Antibody side chains against a loop-rich face of a DUF433 domain-containing protein

How does an antibody hold a surface made largely of glycine, proline and arginine? The target is a DUF433 domain-containing protein from Actinomycetota, and the site is mostly loop. Its glycines offer backbone but no side chain to grip, its proline and methionine offer small greasy surfaces, and its arginines carry positive charge that calls for an acidic partner. A second stretch, near the end of the chain, lies alongside. The binder is an antibody Fv, a heavy-chain and a light-chain variable domain. Every structure here, and every verdict of better, worse or unchanged, is a computed estimate, not a laboratory measurement.

Target sequence: MDLTSIIHMQPGVRGGQPCFKGTRISVNDVLDYLASGMSSDEIIADFPELTAVHIQAAIEFAALPERHLATPV

Starting design, heavy chain then light chain: VH: EVKLVESGGGLVQPGGSRKLSCAASGFTLSSYGMAWVRQAPGKGPEWVAFIYGVLNVAYYADTVTGRFTISRENAKNTLYLEMSSLRSEDTAMYYCARETRTPGGDYVMEYWGQGTSVTVSS VL: DVVMTQTPLSLPVSLGDQASISCRSSQSLLDDGGNTYLHWYLQKPGQSPKLLIYKVSNRASGVPDRFSGSGSGTDFTLKISRVEAEDLGVYFCSQEDESPITFGGGTKLEIK

Computed backbone of the complex, before any changes:
Amino acid sequence: MDLTSIIHMQPGVRGGQPCFKGTRISVNDVLDYLASGMSSDEIIADFPELTAVHIQAAIEFAALPERHLATPV
Amino acid sequence: EVKLVESGGGLVQPGGSRKLSCAASGFTLSSYGMAWVRQAPGKGPEWVAFIYGVLNVAYYADTVTGRFTISRENAKNTLYLEMSSLRSEDTAMYYCARETRTPGGDYVMEYWGQGTSVTVSS
Amino acid sequence: DVVMTQTPLSLPVSLGDQASISCRSSQSLLDDGGNTYLHWYLQKPGQSPKLLIYKVSNRASGVPDRFSGSGSGTDFTLKISRVEAEDLGVYFCSQEDESPITFGGGTKLEIK
Repeated sequence: MDLTSIIHMQPGVRGGQPCFKGTRISVNDVLDYLASGMSSDEIIADFPELTAVHIQAAIEFAALPERHLATPV
Repeated sequence: EVKLVESGGGLVQPGGSRKLSCAASGFTLSSYGMAWVRQAPGKGPEWVAFIYGVLNVAYYADTVTGRFTISRENAKNTLYLEMSSLRSEDTAMYYCARETRTPGGDYVMEYWGQGTSVTVSS
Repeated sequence: DVVMTQTPLSLPVSLGDQASISCRSSQSLLDDGGNTYLHWYLQKPGQSPKLLIYKVSNRASGVPDRFSGSGSGTDFTLKISRVEAEDLGVYFCSQEDESPITFGGGTKLEIK
């Protein structure tokens, strides 16, 4: 999917972490929830501004190589 | 070694224009978030502009929006700040800075250049 | 904008003294993820700012352990256990929790 349409890294917002556009929810928040054993449905129930597309985007972002601390593209 | 060297400052009259340069070495500039931060004499730093990654997405402080343009030239590994309609309150030392990712996945401006001075005076 | 207020503006010390510098934010810097994006910089005379402490209490590479940071919410402190001549200069706090990035006005650490 096109991650740049879903995720942005705004300076001064949550330390510049990648966040889902229009929210303060970071990719790392979603990855932490998944790692703690939450399902996608449970995460969306707790954060109704998220969709299944956001959860998939977080997983795809995590699979990108992070060579120089740059944004995923 | 990460190194940032600013240039292009000087004395300019109100309403004038300037283009600042920041030559980067020791890393590929297009792979990192880059900022311009200014500091007026005797004051704390003020973030001015930010450009991120290969997307060429730029962000500006409200105090400079519409007057300043951040850009980069990847072939020269150089960051720029084009300033127009300069005012006395734009008088400052101008630094470029590179972000570094922390272990927690957030970022901090770890590397700063030595700065280049811009004085706007009639 | 989040206003960062530092006290004192000037802190005269003798070498070897402990120094304590305060930074207060106009709103809580605790985000939903439990992180606090509060940083400290030292600017020595004629130099650019250099990162000392990131995220409240983490020392940047090469920063001596006599520097420590603490605090939460709106109140933050930088401590220097034994001031050395190389520590003199102006200290700034900054926040990166809410856009735009903002800095404190500085605290000058100087010899009595």

Residues are numbered sequentially along each chain, not by an antibody scheme. In the starting model, heavy-chain W47, F50 and Y59 cover target P11, while heavy-chain Y52 and Y107 touch target M9. Light-chain D31 pairs with target R14, and light-chain D97 and E98 pair with target R24. Each variant below changes the template, meaning the best design so far, and replaces it only if it is predicted to be better.

1. Light-chain E96, in CDR-L3, meets target G15 through a backbone-to-backbone hydrogen bond. What does the swap E96T do? It is predicted to be tolerated, scoring about level with the template, which stays as it is. T96 keeps the same backbone bond, and light-chain D31 gains a salt bridge with target R24. The likely reason for the small effect is that the contact at 96 does not depend on the side chain's charge.

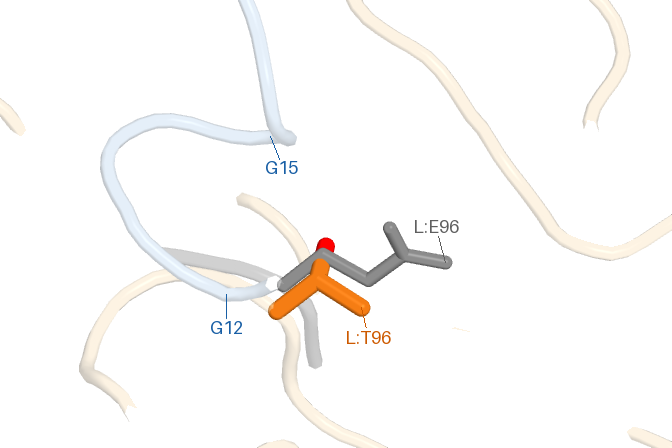
Light-chain E96T near target G12 and G15, with the old side chain in gray, the new one in orange and the target's residues in blue. These views use one predicted model apiece and draw its polar contacts as dashes; the discussion ignores those that don't recur across predictions.

2. Heavy-chain Y32, in CDR-H1, sits at the edge of the site. Can it become lysine, Y32K? The swap is predicted to be neutral, and the template is unchanged. Y32 only grazes target H68, L69 and A70, and K32 settles into no lasting contact at all. With so little touching to begin with, there is probably little to lose.

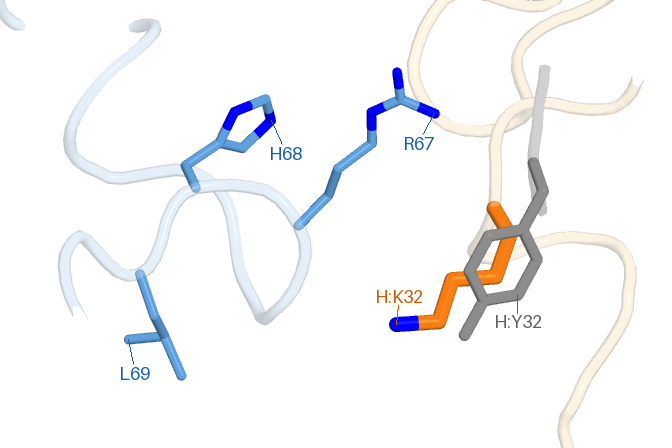
Heavy-chain Y32K, shown with target R67, H68 and L69.

3. Light-chain I101, in CDR-L3, rests against target P11 and G12. Would a larger aromatic side chain serve there, as in I101Y? The variant scores below the template and is not kept. Its modelled complex is too uncertain for the contacts of Y101 to be read. One inference is that tyrosine, bulkier and more polar than isoleucine, suits this small greasy spot less well.

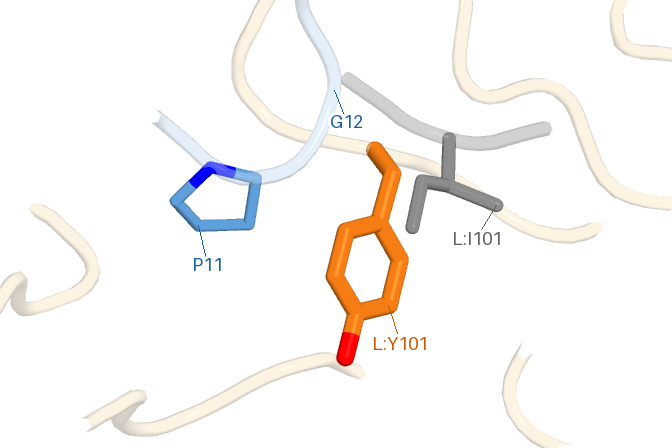
Light-chain I101Y beside target P11 and G12.

4. Back at light-chain position 96, how does a large aromatic ring fare, as E96F? It too is predicted to be tolerated, with no real change in score, so the template stands. F96 keeps the backbone bond to target G15. Around it, light-chain D97 loses its backbone pairing with target R14 and I101 leaves target G12, while heavy-chain V57 reaches target T4. These gains and losses may roughly cancel.

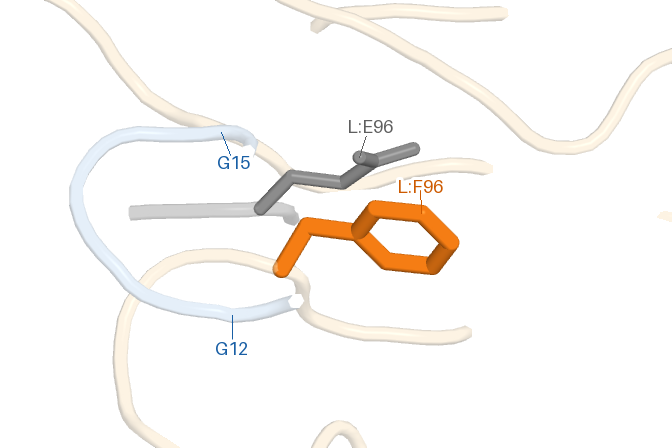
Light-chain E96F near target G12 and G15.

5. Heavy-chain E99, in CDR-H3, has no lasting contact with the target. What if the acid gives way to a broad aromatic, E99W? The swap is predicted to improve binding, and the variant becomes the new template. W99 lies against target M9, P11 and G16, and light-chain Y37 gains a hydrogen bond to the backbone of target R14. A large, mostly nonpolar ring plausibly suits this greasy surface better than a charged side chain does.

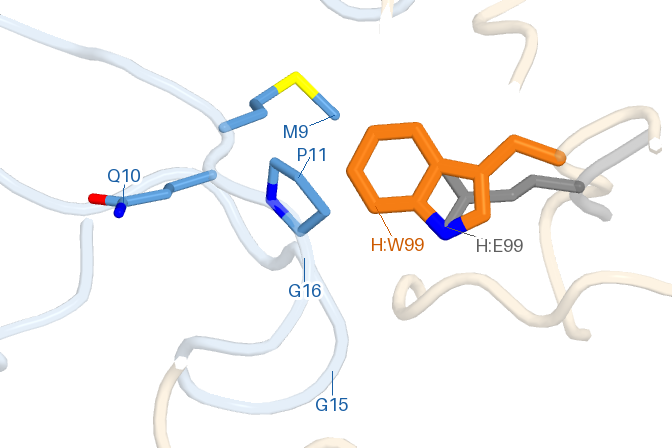
Heavy-chain E99W, shown with target M9, Q10, P11, G15 and G16.

6. Heavy-chain D106, also in CDR-H3, rests on target G15. Does the charge alone matter, or the length too? D106E keeps the acid and makes it longer. It is predicted to be damaging, and the template is retained. The new complex is not modelled with enough confidence to say where E106 goes. Since the charge is the same, the extra size is the likelier problem.

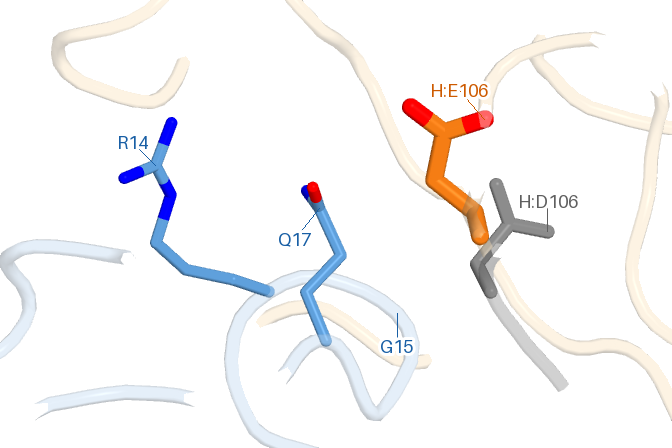
Heavy-chain D106E near target R14, G15 and Q17.

7. Light-chain N35, in CDR-L1, lightly brushes target Q17. Can its side chain be removed, as N35G? The prediction is a loss, so N35 stays in the template. G35 has no lasting contact, and the whole pose shifts: heavy-chain W47, Y59 and T100 gain contacts, but light-chain D31 loses its salt bridge with target R14, and Y37 and D97 lose hydrogen bonds to that residue's backbone. The direct contact was slight, so the lost hold on R14 may matter more.

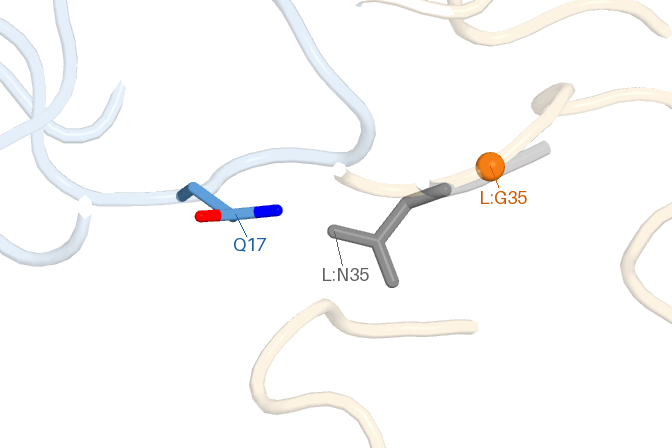
Light-chain N35G, shown with target Q17.

8. Heavy-chain N56, in CDR-H2, makes no lasting contact with the target. Does adding a negative charge there, N56D, change anything? The variant scores above the template and replaces it. Yet D56 makes no lasting contact either; the one recorded gain is heavy-chain W47 settling against target P11. The contacts do not really explain the improvement.

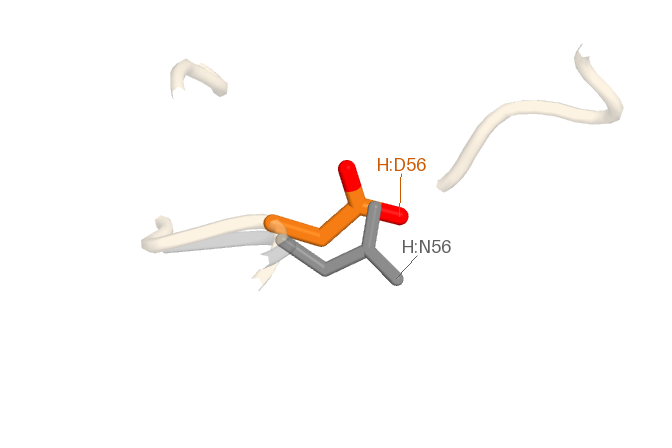
Heavy-chain N56D, with no target residue close enough to be drawn.

9. Light-chain S99, in CDR-L3, shares a backbone-to-backbone hydrogen bond with target G12. Is there room for tyrosine, S99Y? The swap is predicted to be strongly damaging, and the template keeps S99. Y99 retains the backbone bond and even adds contact with target Q10 and P11, but light-chain I101 no longer rests on G12. More contact at one residue is not a better interface; the bulk of tyrosine probably crowds a place suited to a small side chain.

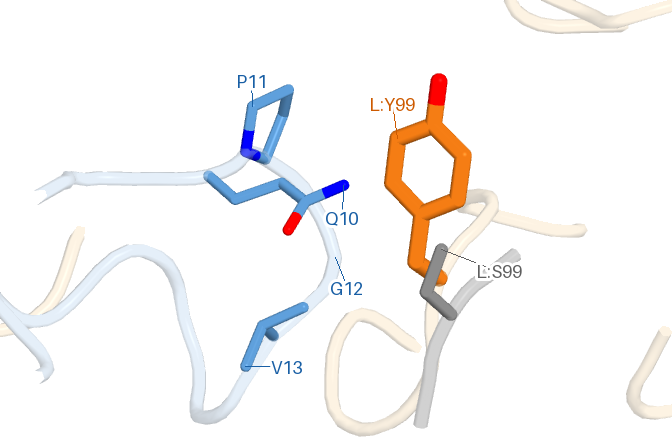
Light-chain S99Y near target Q10, P11, G12 and V13.

10. Two conservative swaps come together: heavy-chain Y107F in CDR-H3, which removes a hydroxyl, and light-chain D31E in CDR-L1, which lengthens an acid. Do they pass unnoticed? The pair scores far below the template and is dropped. F107 still touches target M9 and G16 and now A70, but loses the hydrogen bond that Y107's side chain makes to the backbone of A70. E31 keeps the salt bridge with target R14. Heavy-chain Y59 also loses a hydrogen bond to target H8, and light-chain I101 its contact with G12. The lost polar group is a plausible cause, but neither swap is tested alone.

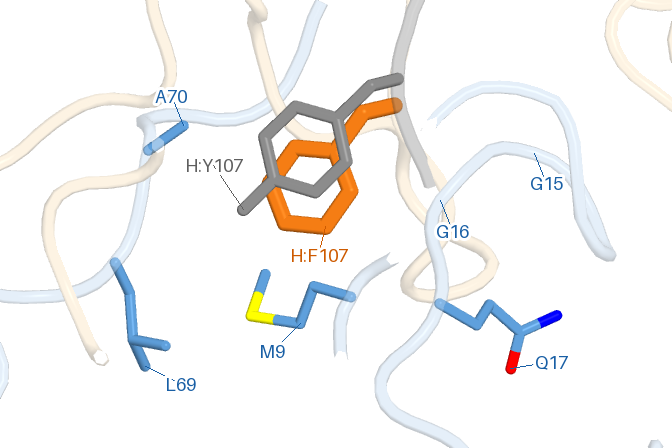
Heavy-chain Y107F, shown with target M9, G15, G16, Q17, L69 and A70.

11. Heavy-chain W99 now lies against target M9, P11 and G16. Will a smaller, more polar aromatic do the same work, as W99H? It is predicted to impair binding severely, and W99 remains. H99 merely skims target G16, and hydrogen bonds from heavy-chain Y59 to target H8 and from light-chain Y37 to the backbone of target R14 disappear. It seems that being aromatic is not enough here, and that tryptophan's size and greasiness count.

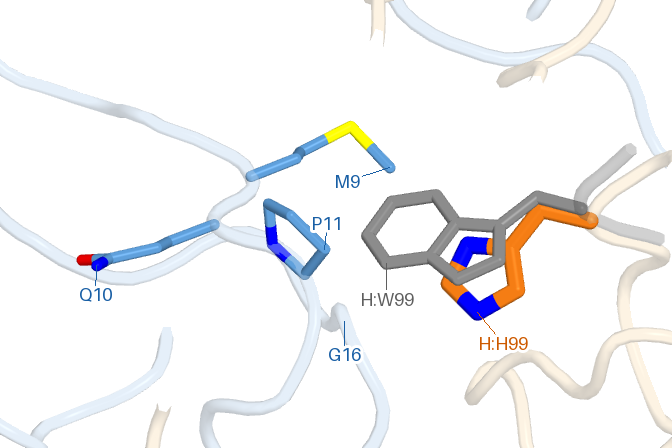
Heavy-chain W99H near target M9, Q10, P11 and G16.

12. Another pair: heavy-chain R101L in CDR-H3 replaces a charge with a greasy side chain, and light-chain D97E in CDR-L3 lengthens an acid. What do they do together? The pair is predicted to be advantageous, and both swaps enter the template. R101 touches target L69, whereas L101 touches A70. E97 keeps everything D97 had: backbone hydrogen bonds to target R14 and R24, and the salt bridge with R24. Heavy-chain Y107 trades its contacts with target G15 and G16 for one with Q17, and D106 leaves G15. Leucine may suit the nonpolar A70, but the credit cannot be divided between the two swaps.

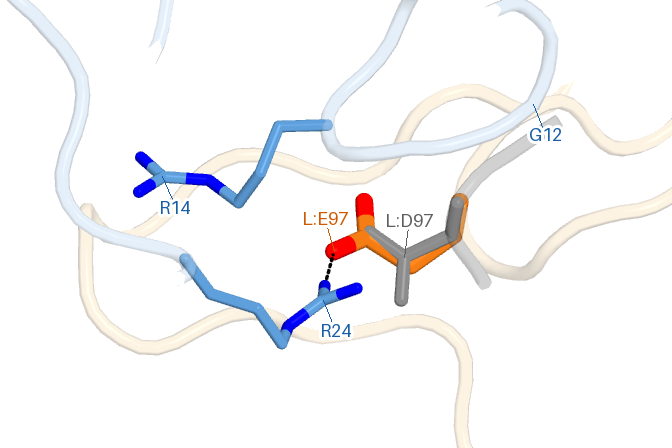
Light-chain D97E, shown with target G12, R14 and R24.

13. Light-chain Y37, in CDR-L1, lies across target R14 and G15. How much of that depends on its ring? Y37S removes it, and the variant scores below the template, which is unchanged. S37 hardly reaches either residue. Heavy-chain D106 gains contacts with target G15 and Q17, but these do not make up the difference. Serine is probably too small to cover the surface that tyrosine covers.

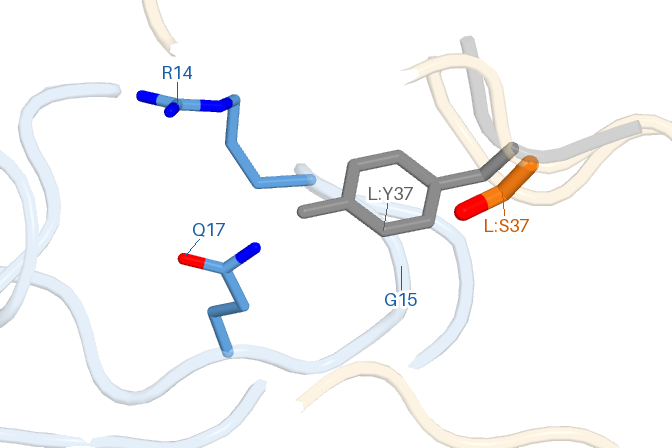
Light-chain Y37S near target R14, G15 and Q17.

14. Light-chain E97 faces target R24 with its acid. Can a greasy side chain stand in, as E97V? The swap is predicted to be damaging, so E97 is kept. V97 holds on to its backbone hydrogen bond to target R24 but loses the salt bridge there and the backbone pairing with target R14. Light-chain D32 forms a new salt bridge with R24, without rescuing the score. An uncharged valine cannot answer arginine's positive charge.

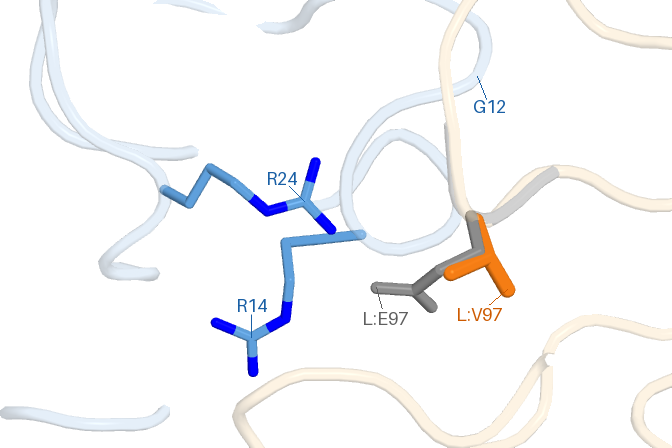
Light-chain E97V, shown with target G12, R14 and R24.

15. Heavy-chain M109, late in CDR-H3, has no lasting contact with the target. Does a larger, more polar ring find one, as M109Y? The outcome is level with the template, and M109 stays. Y109 comes only marginally close to target P11, while heavy-chain Y52 loses its contact with target H8. So slight a new contact gives little reason to expect a gain.

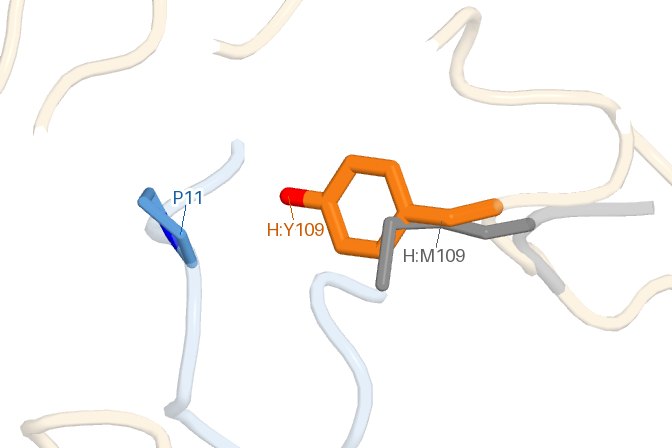
Heavy-chain M109Y beside target P11.

16. Heavy-chain Y52, in CDR-H2, touches target H8, M9 and T71, and its side chain hydrogen-bonds to the backbone of M9. Can lysine, long and able to hydrogen-bond, replace it as Y52K? The prediction is a large loss, and the template keeps tyrosine. K52 still touches M9 and bonds to the backbone of T71, but the contact with H8 is gone, as is heavy-chain S31's hydrogen bond to T71. A flexible charged chain seems a poor substitute for a ring on this surface.

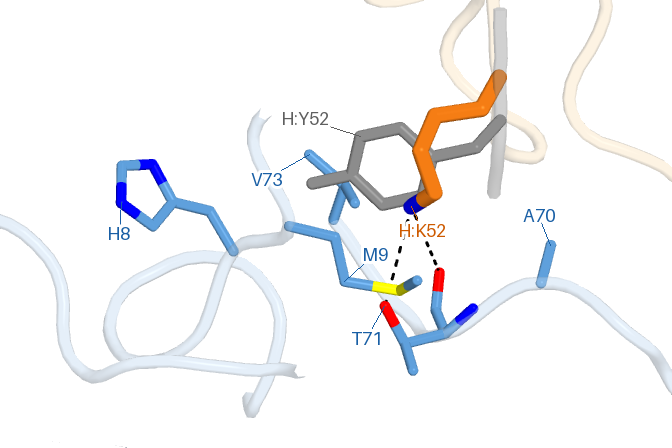
Heavy-chain Y52K near target H8, M9, A70, T71 and V73.

17. Light-chain position 96 has accepted threonine and phenylalanine in an earlier template. Does it accept the shorter acid, E96D, in this one? No: the variant scores far below the template and is rejected. D96 keeps the backbone bond to target G15, and light-chain Y37 even gains hydrogen bonds to target Q17 and the backbone of R14. Heavy-chain Y32 loses target A70, and heavy-chain G105 and Y107 lose Q17. The contacts do not account clearly for so large a drop.

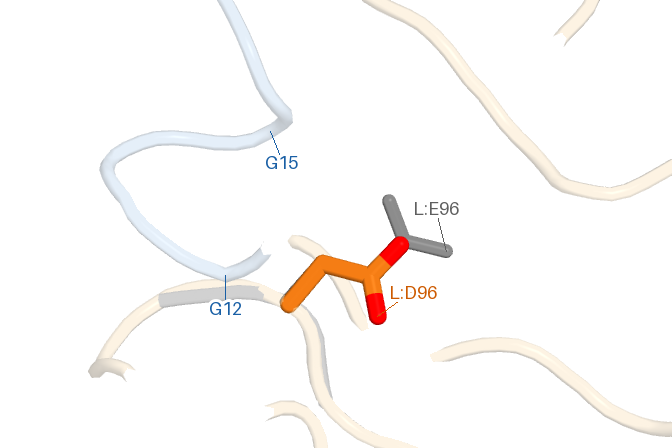
Light-chain E96D, shown with target G12 and G15.

18. If lysine fails at heavy-chain position 52, does a compact greasy side chain succeed, as Y52V? It is also predicted to be strongly damaging, and Y52 stays. V52 scarcely meets target M9, and the hydrogen bond to that residue's backbone is lost. Heavy-chain W47 leaves target P11, and Y107 leaves A70. Valine is nonpolar but small, and it lacks tyrosine's ring and its hydroxyl.

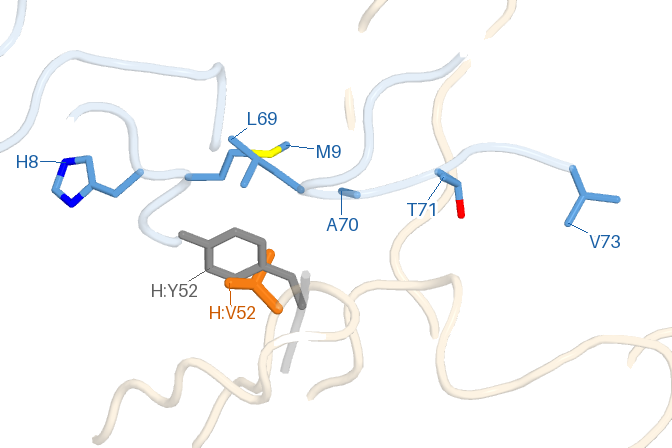
Heavy-chain Y52V near target H8, M9, L69, A70, T71 and V73.

The best design is therefore the template that followed the paired swap. It carries E99W + N56D + R101L in the heavy chain and D97E in the light chain, and is predicted to be far better than the start, with moderate confidence in its modelled interface.

Final design, heavy chain then light chain: VH: EVKLVESGGGLVQPGGSRKLSCAASGFTLSSYGMAWVRQAPGKGPEWVAFIYGVLDVAYYADTVTGRFTISRENAKNTLYLEMSSLRSEDTAMYYCARWTLTPGGDYVMEYWGQGTSVTVSS VL: DVVMTQTPLSLPVSLGDQASISCRSSQSLLDDGGNTYLHWYLQKPGQSPKLLIYKVSNRASGVPDRFSGSGSGTDFTLKISRVEAEDLGVYFCSQEEESPITFGGGTKLEIK

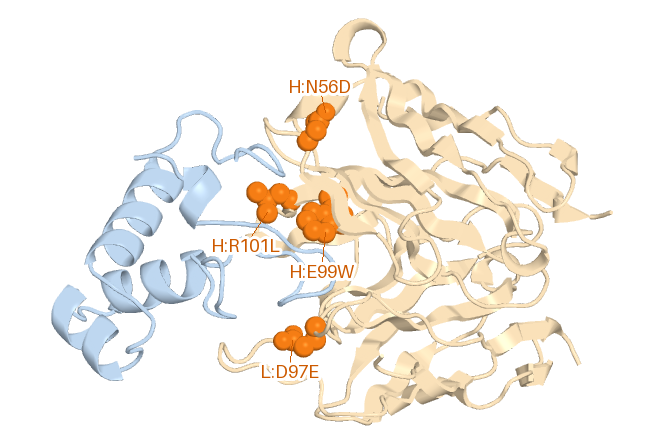
The whole final complex, with the target in pale blue, the binder in pale orange and the side chains that differ from the start as orange spheres.

What does this target want from a binder? The predictions favor broad aromatic side chains over target M9 and its neighbors. Heavy-chain position 99 wants tryptophan, not glutamate or histidine, and heavy-chain position 52 wants tyrosine, not lysine or valine. Light-chain position 37 also favors tyrosine over serine, covering target R14 and G15.

Around the arginines, the predictions favor acids. An acid at light-chain position 97 answers target R24, and valine there is costly; whether glutamate beats aspartate is unresolved, because D97E arrived together with R101L. Light-chain D31 pairs with target R14, but its replacement was tried only alongside Y107F, so neither position has a separate verdict.

Where the light chain runs along target G12 and G15, backbone hydrogen bonds do much of the holding, yet side chains still matter. Position 99 favors small serine over tyrosine, and position 101 favors isoleucine over tyrosine. Position 96 tolerates threonine and phenylalanine in the starting template but not aspartate in the later one, so its freedom should not be assumed.

Avoid lengthening heavy-chain D106 or stripping light-chain N35 to glycine. Expect little from heavy-chain M109Y, or from Y32K, which was tried only in the starting template. Heavy-chain N56D is a reminder that a predicted gain can come without a contact that explains it.